# Side-chain substitutions in a minibinder against an archaeal YbhB/YbcL protein

The target, an archaeal Raf kinase inhibitor-like protein of the YbhB/YbcL family: MKLEAPDLADKSGFMKKEYTVDGADVSPELTWSDVPAGTKSFALWVHDPDAPDPKKPLRDWKHWIIVNIPATARKIPKGGTIGEEIPNDGGGKEYGGPSPPIGVHRYFFKLYALNVDKLAGVTKDTFMKKVEPYKIAEAEIMAKYGRK

The starting binder, 64 residues long: DKEKEKEIKELDKFQEELFKIIKKDPSKETIRKLLKIFKKKAKKFPYQPERLIQIEEILEMHLP

Computed backbone of the complex, before any changes:
Amino acid sequence: MKLEAPDLADKSGFMKKEYTVDGADVSPELTWSDVPAGTKSFALWVHDPDAPDPKKPLRDWKHWIIVNIPATARKIPKGGTIGEEIPNDGGGKEYGGPSPPIGVHRYFFKLYALNVDKLAGVTKDTFMKKVEPYKIAEAEIMAKYGRK
Amino acid sequence: DKEKEKEIKELDKFQEELFKIIKKDPSKETIRKLLKIFKKKAKKFPYQPERLIQIEEILEMHLP
């Protein structure tokens, strides 16, 4: 399975300002392909393991969490949503872009193909525990972002 | 959005002042005072919830 976000980052792998709090804070377009047979749904999360400081990380900041993406889906449009967004660390359900106070952080966009139609009762803290039993493929992209 | 851009610039200045003080390795009492000042001023930055939480976490690293 392959995950792509062709407009997310510049040539050096830094996230474009548009997708961050320093710009429009809009979700990037995501596309995927090579979906395995038996896929019944997808789950996505966007997370930063380098918060608050990559030299002294304390937590894995959840920027965006989506479950129950239809098995027929191959795209999340820019600024759009699909499936069921759940509460993240930004205080809501919507995409919240990078806003690191210090250092250059890594922002992982990770897609899972699942052999179940629907997950129930998923939270930001149980996401992996709920996904792992049904995972049949995964794909990942990473963009960096830092202030100054 | 001019209001958000102004807010970012103001928070940049405030954060720079905080980090200059922290760099001097101040007492725990000073860190607690900085946390109180930060929490009051943080209400002025509604567009920066992630950044504010992470700045607070950095300040709290200097407490036992």

The site is formed mostly by target loops. It presents nonpolar surfaces at V21, P52, L58, P101 and I102, positive charges at K56, R59 and R147, and the aromatic ring of W61 on a strand. The binder meets it with helices 1 and 3.

All structures here are modeled, so every effect on binding is a prediction rather than a measurement. Each mutant is built on, and compared with, the best design so far, called the template.

## 1. Positions 12 and 15

The first mutant changes D to Q at position 12 and Q to V at position 15, both in helix 1. D12 forms a salt bridge with target R147, while Q15 rests on target P101 and hydrogen-bonds to its backbone.

The predicted effect is to reduce binding. No reliable complex emerges. Glutamine lacks the charge for a salt bridge and valine's side chain cannot hydrogen-bond, so either loss may matter.

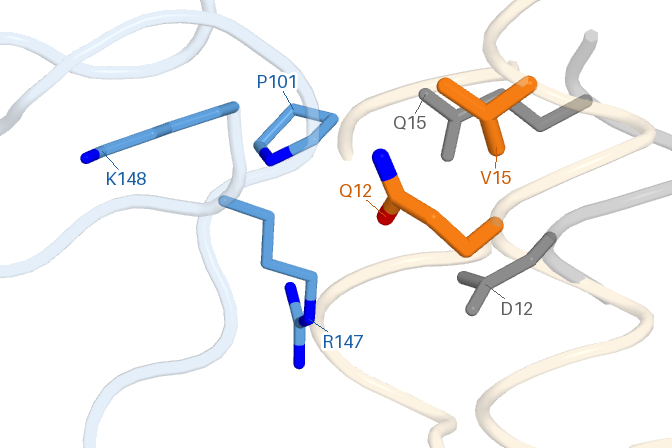
D to Q at position 12 and Q to V at position 15 near target P101, R147 and K148, with old side chains gray, new ones orange and target residues blue. In every panel, a dashed line is a polar contact in that particular model; the text goes by what most predictions agree on, which may be fewer bonds.

## 2. Positions 54, 57 and 64

This mutant changes Q to M at position 54, E to D at position 57 and P to K at position 64. In helix 3, Q54 lies against target P52, W61 and P101, and E57 touches target P52 and pairs with target R59. P64 has no lasting contact.

The combination is predicted to strengthen binding and becomes the template. M54 keeps the old contacts and adds target A51. D57 keeps its own and adds target L58. K64 stays free, and binder I58 loses touch with target P101. Methionine plausibly suits these nonpolar rings better than an amide does, although no substitution can be credited alone.

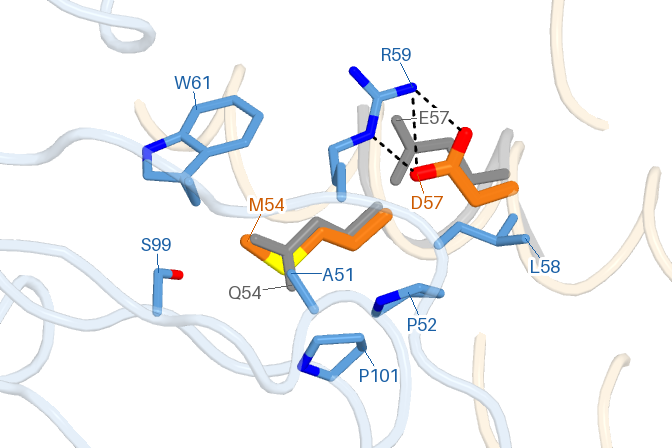
Q to M at position 54 and E to D at position 57, with target A51, P52, L58, R59, W61 and P101.

## 3. Position 50

Next comes E to Q at position 50, in helix 3. In the current template, E50 contacts only target W61.

Predicted affinity goes up, and Q50 is carried forward. It touches target W61 and S99 and hydrogen-bonds to the backbone of target G97 and S99, while binder I58 regains target P101. The likely reason is that an amide, unlike a carboxylate, can donate hydrogen bonds to backbone carbonyls.

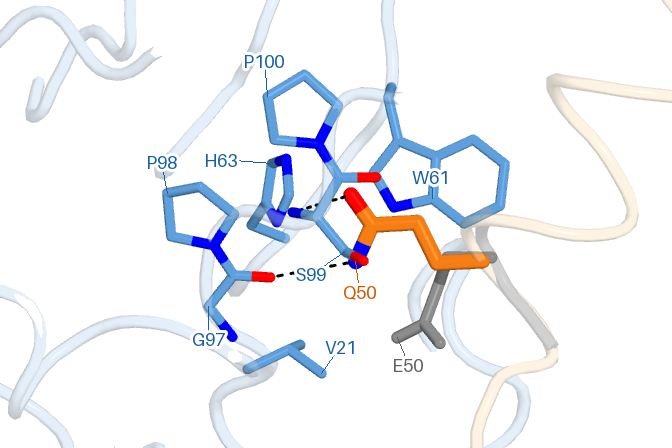
E to Q at position 50, with target W61, H63, G97 and S99.

## 4. Position 51

The substitution is R to E at position 51. R51 lies against target P101, close to the like charge of target R147.

This likely diminishes binding greatly, and the model cannot place the binder with confidence. Charge alone would suggest a gain, since glutamate could pair with target R147. Arginine's long chain and hydrogen-bond donors may be worth more than the repulsion costs.

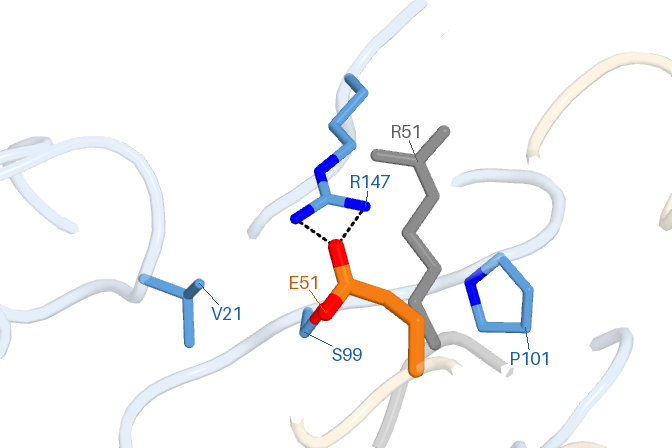
R to E at position 51, with target V21, S99, P101 and R147.

## 5. Position 50

Here the change is Q to N at position 50. Q50 touches target W61 and S99 and bonds to the target backbone at G97 and S99.

The computed result is a large reduction in binding. N50 retains only the contact with target W61. Asparagine has the same amide on a chain one carbon shorter, probably too short to reach the loop.

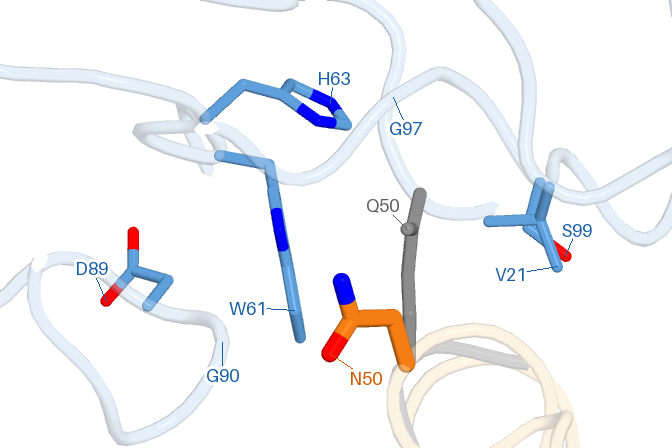
Q to N at position 50, with target W61, H63, G97 and S99.

## 6. Position 50

The same glutamine, which links target W61 to the G97–S99 loop, now undergoes Q to L at position 50.

Leucine is predicted to weaken binding sharply. It touches target W61 and G90 but makes no hydrogen bonds, and binder D12 loses its salt bridge to target R147. Taken with the asparagine result, this suggests that the position needs both reach and a polar tip.

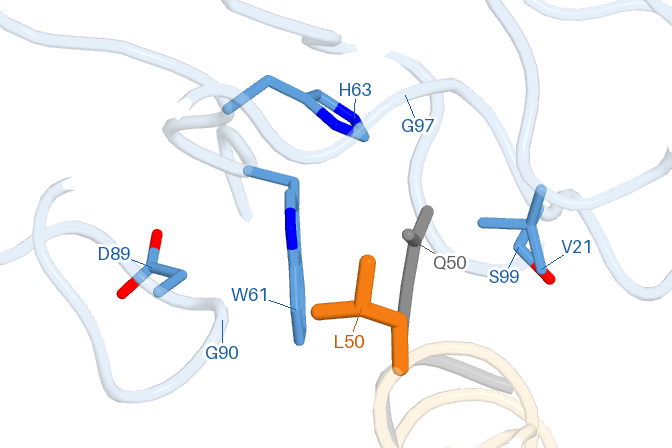
Q to L at position 50, with target W61, G90, G97 and S99.

## 7. Positions 4, 50 and 58

This mutant combines K to L at position 4, Q to L at position 50 and I to M at position 58. K4 touches target V21 and bonds to the backbone of target V21 and G23. Q50 holds the target's G97–S99 loop, and I58 sits against target P52 and P101.

Predicted affinity falls steeply, with no dependable binding arrangement. L50 is already costly alone and could account for this, so little is learned about the other two substitutions.

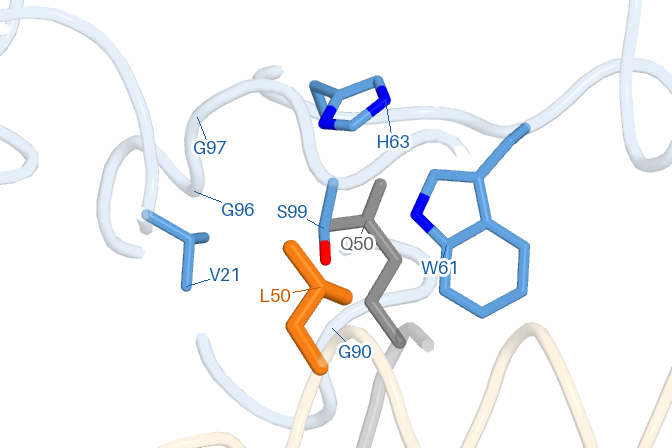
Q to L at position 50, with target V21, W61, G97 and S99.

## 8. Positions 50 and 54

The substitutions are Q to P at position 50 and M to E at position 54. Both old residues touch target W61. Q50 also bonds to the target backbone, and M54 meets target A51, P52 and P101.

According to the model, binding is likely much weaker, and the binder's placement is uncertain. Proline cannot donate hydrogen bonds, and glutamate would bring a charge into nonpolar surroundings. Either could be responsible.

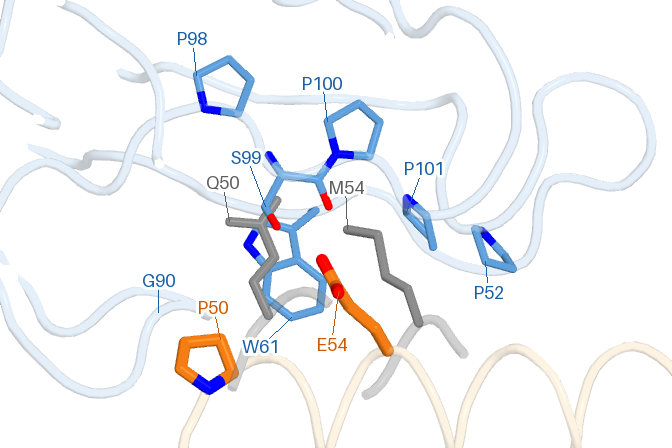
Q to P at position 50 and M to E at position 54, with target P52, W61, S99 and P101.

## 9. Positions 8 and 10

Helix 1 receives I to L at position 8 and E to D at position 10. I8 only grazes target V21, D22 and R147, and E10 makes no persistent contact.

The modeled effect is to improve binding, and both substitutions enter the template. L8 settles against target V21 and D22, while D10 stays off the interface. Elsewhere, binder F19 gains target P101, and binder R51 hydrogen-bonds to the side chain and backbone of target S99. Leucine branches farther from the backbone than isoleucine and may seat the helix better, though it is not tested alone.

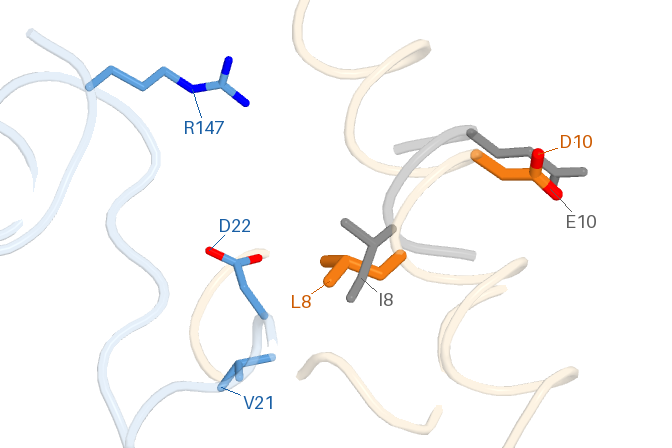
I to L at position 8 and E to D at position 10, with target V21, D22 and R147.

## 10. Positions 12 and 61

This mutant changes D to E at position 12 and M to E at position 61. D12 pairs with target R147, and M61, in helix 3, touches target P52, K56 and L58.

Binding is predicted to be essentially unchanged, so the template stays. E12 keeps the salt bridge but approaches the like charge of target D22. E61 keeps target K56 and L58 but not P52. Binder L8, F19 and D57 also shed contacts, which are apparently of little weight here.

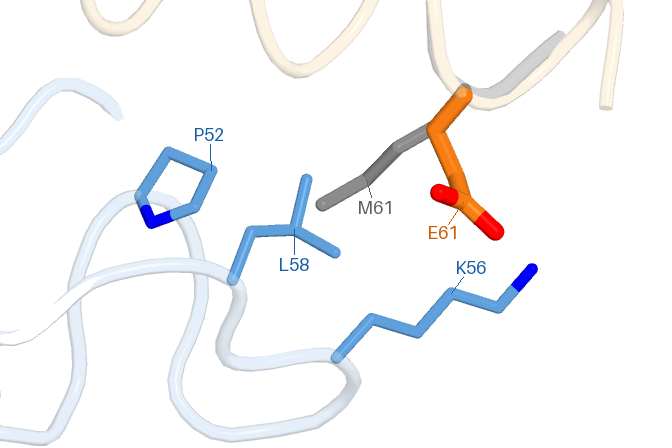
M to E at position 61, with target P52, K56 and L58.

## 11. Position 39

The substitution is K to R at position 39, in helix 2. K39 has no stable contact with the target.

Predicted affinity stays about the same, and the change is not kept. R39 likewise makes no contact, and it preserves the charge.

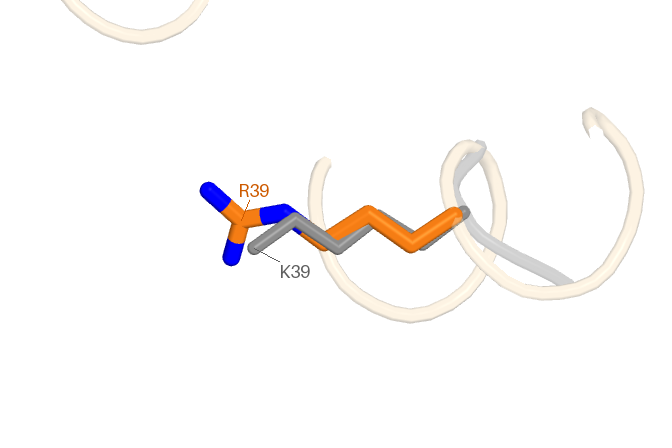
K to R at position 39, with no target residue near enough to draw.

## 12. Positions 12, 41 and 61

Here D to E at position 12 and M to E at position 61 are joined by K to R at position 41. D12 pairs with target R147, M61 meets target P52, K56 and L58, and K41 is off the interface.

The model suggests little or no effect on binding, and the template stands. E12 now lacks the salt bridge and again nears target D22, while E61 gains a salt bridge with target K56. R41 touches nothing on the target. Either the gain offsets the loss, or neither bridge contributes much.

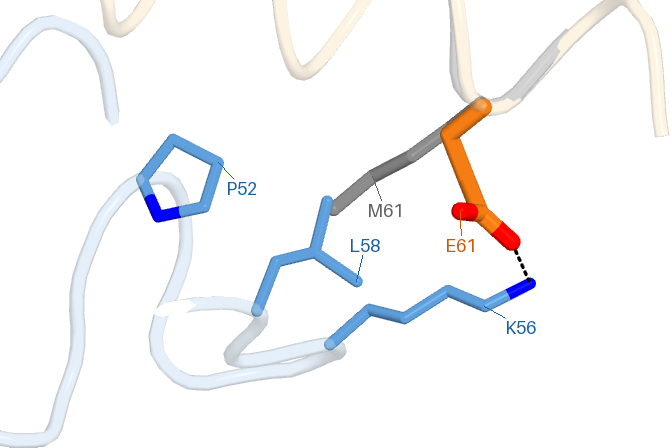
M to E at position 61, with target P52, K56 and L58.

## 13. Positions 8, 15 and 57

The changes are L to F at position 8, Q to E at position 15 and D to E at position 57. L8 contacts target V21 and D22, Q15 bonds to the backbone of target P101, and D57 touches target P52 and L58 while pairing with target R59.

Computed binding is greatly reduced, and no convincing complex forms. E57 makes the same salt bridge in the starting design, so suspicion falls more on phenylalanine's bulk or the loss of the amide at position 15.

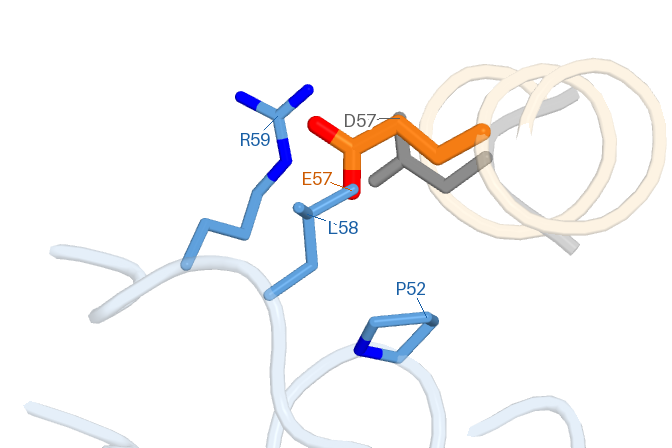
D to E at position 57, laid onto the template's modeled position, with target P52, L58 and R59.

## 14. Positions 8 and 48

This mutant carries L to I at position 8 and Q to E at position 48. L8 lies against target V21 and D22, and the loop residue Q48 just brushes target V21 and S99.

The pair is predicted to weaken binding greatly. Yet E48 touches target V21, hydrogen-bonds to target S99 and pairs with target R147, and binder K4 regains its starting contacts. Against this, I8 loses target D22, binder F19 loses target P101, and binder R51 loses its bonds to target S99. E48 may compete with R51 for that serine, or isoleucine may shift helix 1. The new contacts evidently do not compensate.

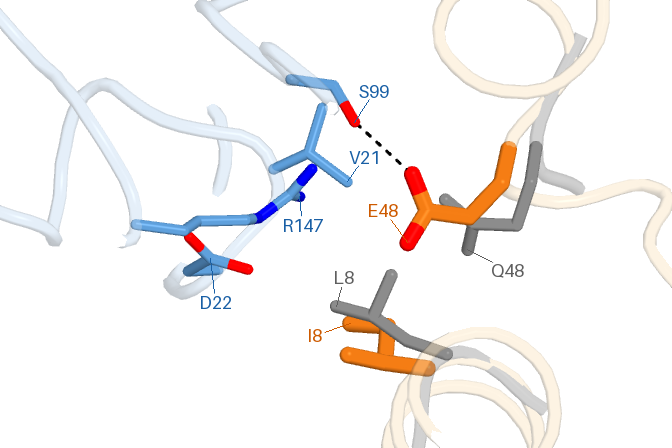
Q to E at position 48 and L to I at position 8, with target V21, D22, S99 and R147.

## 15. Positions 49, 50 and 54

Helix 3 receives P to N at position 49, Q to E at position 50 and M to Q at position 54. P49 skims target G90, Q50 bonds to the backbone of target G97 and S99, and M54 meets target A51, P52, W61 and P101.

Predicted affinity goes down. N49 remains marginal. E50 keeps the bond to target S99, loses the one to G97 and sits near the like charge of target D48. Q54 loses target W61. These changes fit the earlier preference for Q50 and may also reflect one for M54.

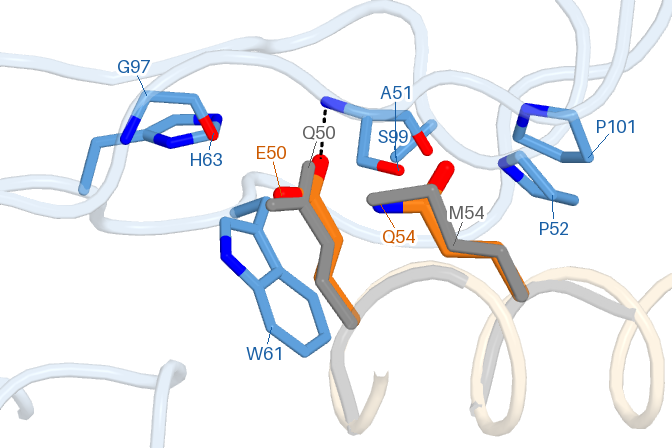
Q to E at position 50 and M to Q at position 54, with target A51, P52, W61, G97, S99 and P101.

## 16. Position 26

The substitution is P to S at position 26, a loop position with no lasting target contact.

This likely has no appreciable effect on binding and is not kept. S26 is also off the interface. Binder F19 loses target P101, again at no evident cost.

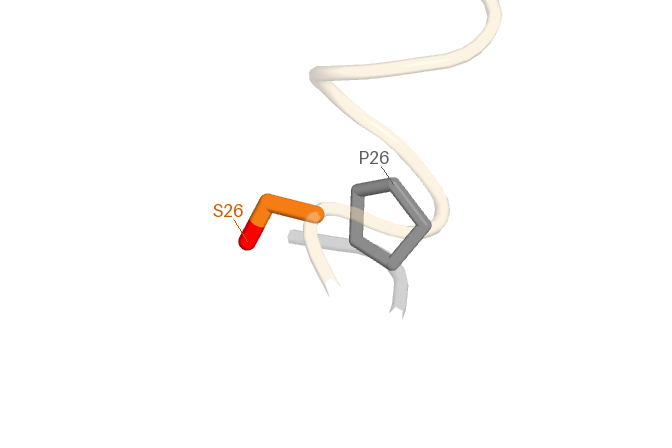
P to S at position 26, with no target residue near enough to draw.

## 17. Positions 12, 15 and 58

This mutant changes D to F at position 12, Q to M at position 15 and I to L at position 58. D12 pairs with target R147, Q15 bonds to the backbone of target P101, and I58 touches target P52 and P101.

The predicted effect is a large reduction in binding, with no well-defined complex. Two polar interactions are given up for hydrophobic side chains. Every mutant lacking Q15 fares poorly, which hints at its importance, but it is never changed alone.

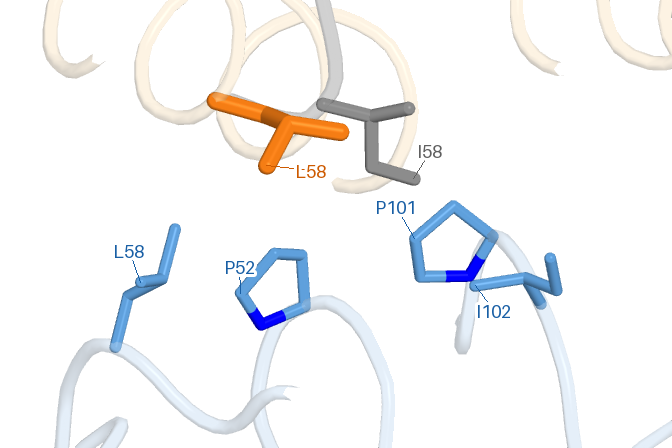
I to L at position 58, with target P52, L58, P101 and I102.

## What the target wants

The best design is mutant 9: DKEKEKELKDLDKFQEELFKIIKKDPSKETIRKLLKIFKKKAKKFPYQPQRLIMIEDILEMHLK

It differs from the start by L8, D10, Q50, M54, D57 and K64. Its interface is modeled with confidence, and it is predicted to bind far better than the starting binder.

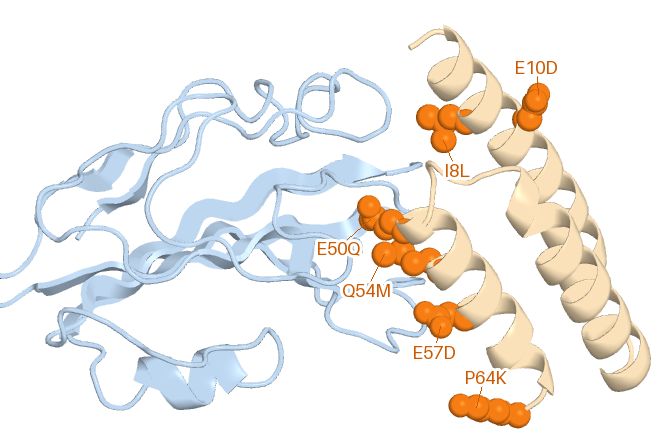
The final complex, with the target pale blue, the binder pale orange and side chains that differ from the start as orange spheres.

The predictions speak most clearly about binder positions 50 and 51. Position 50 favors glutamine, a neutral donor long enough to reach the target backbone at G97 and S99. Position 51 favors arginine over glutamate, despite nearby target R147.

Around this pair, the favored design covers target A51, P52, W61 and P101 with nonpolar I53, M54 and I58, and sets D57 against target R59. In helix 1, it places L8 against target V21 and D22, and Q15 at the backbone of target P101. These preferences are less certain, because I53 is never varied and the others change only in combination. Position 12 accepts either acid and position 61 accepts methionine or glutamate, at least when changed together. The substitutions at remote positions 26, 39 and 41 appear to matter little.

The predictions argue against shortening, charging or removing the amide at position 50, and against reversing the charge at position 51. They also discourage trading helix 1's polar contacts for hydrophobic ones, or adding a salt bridge at the expense of hydrogen bonds to the target's S99 loop.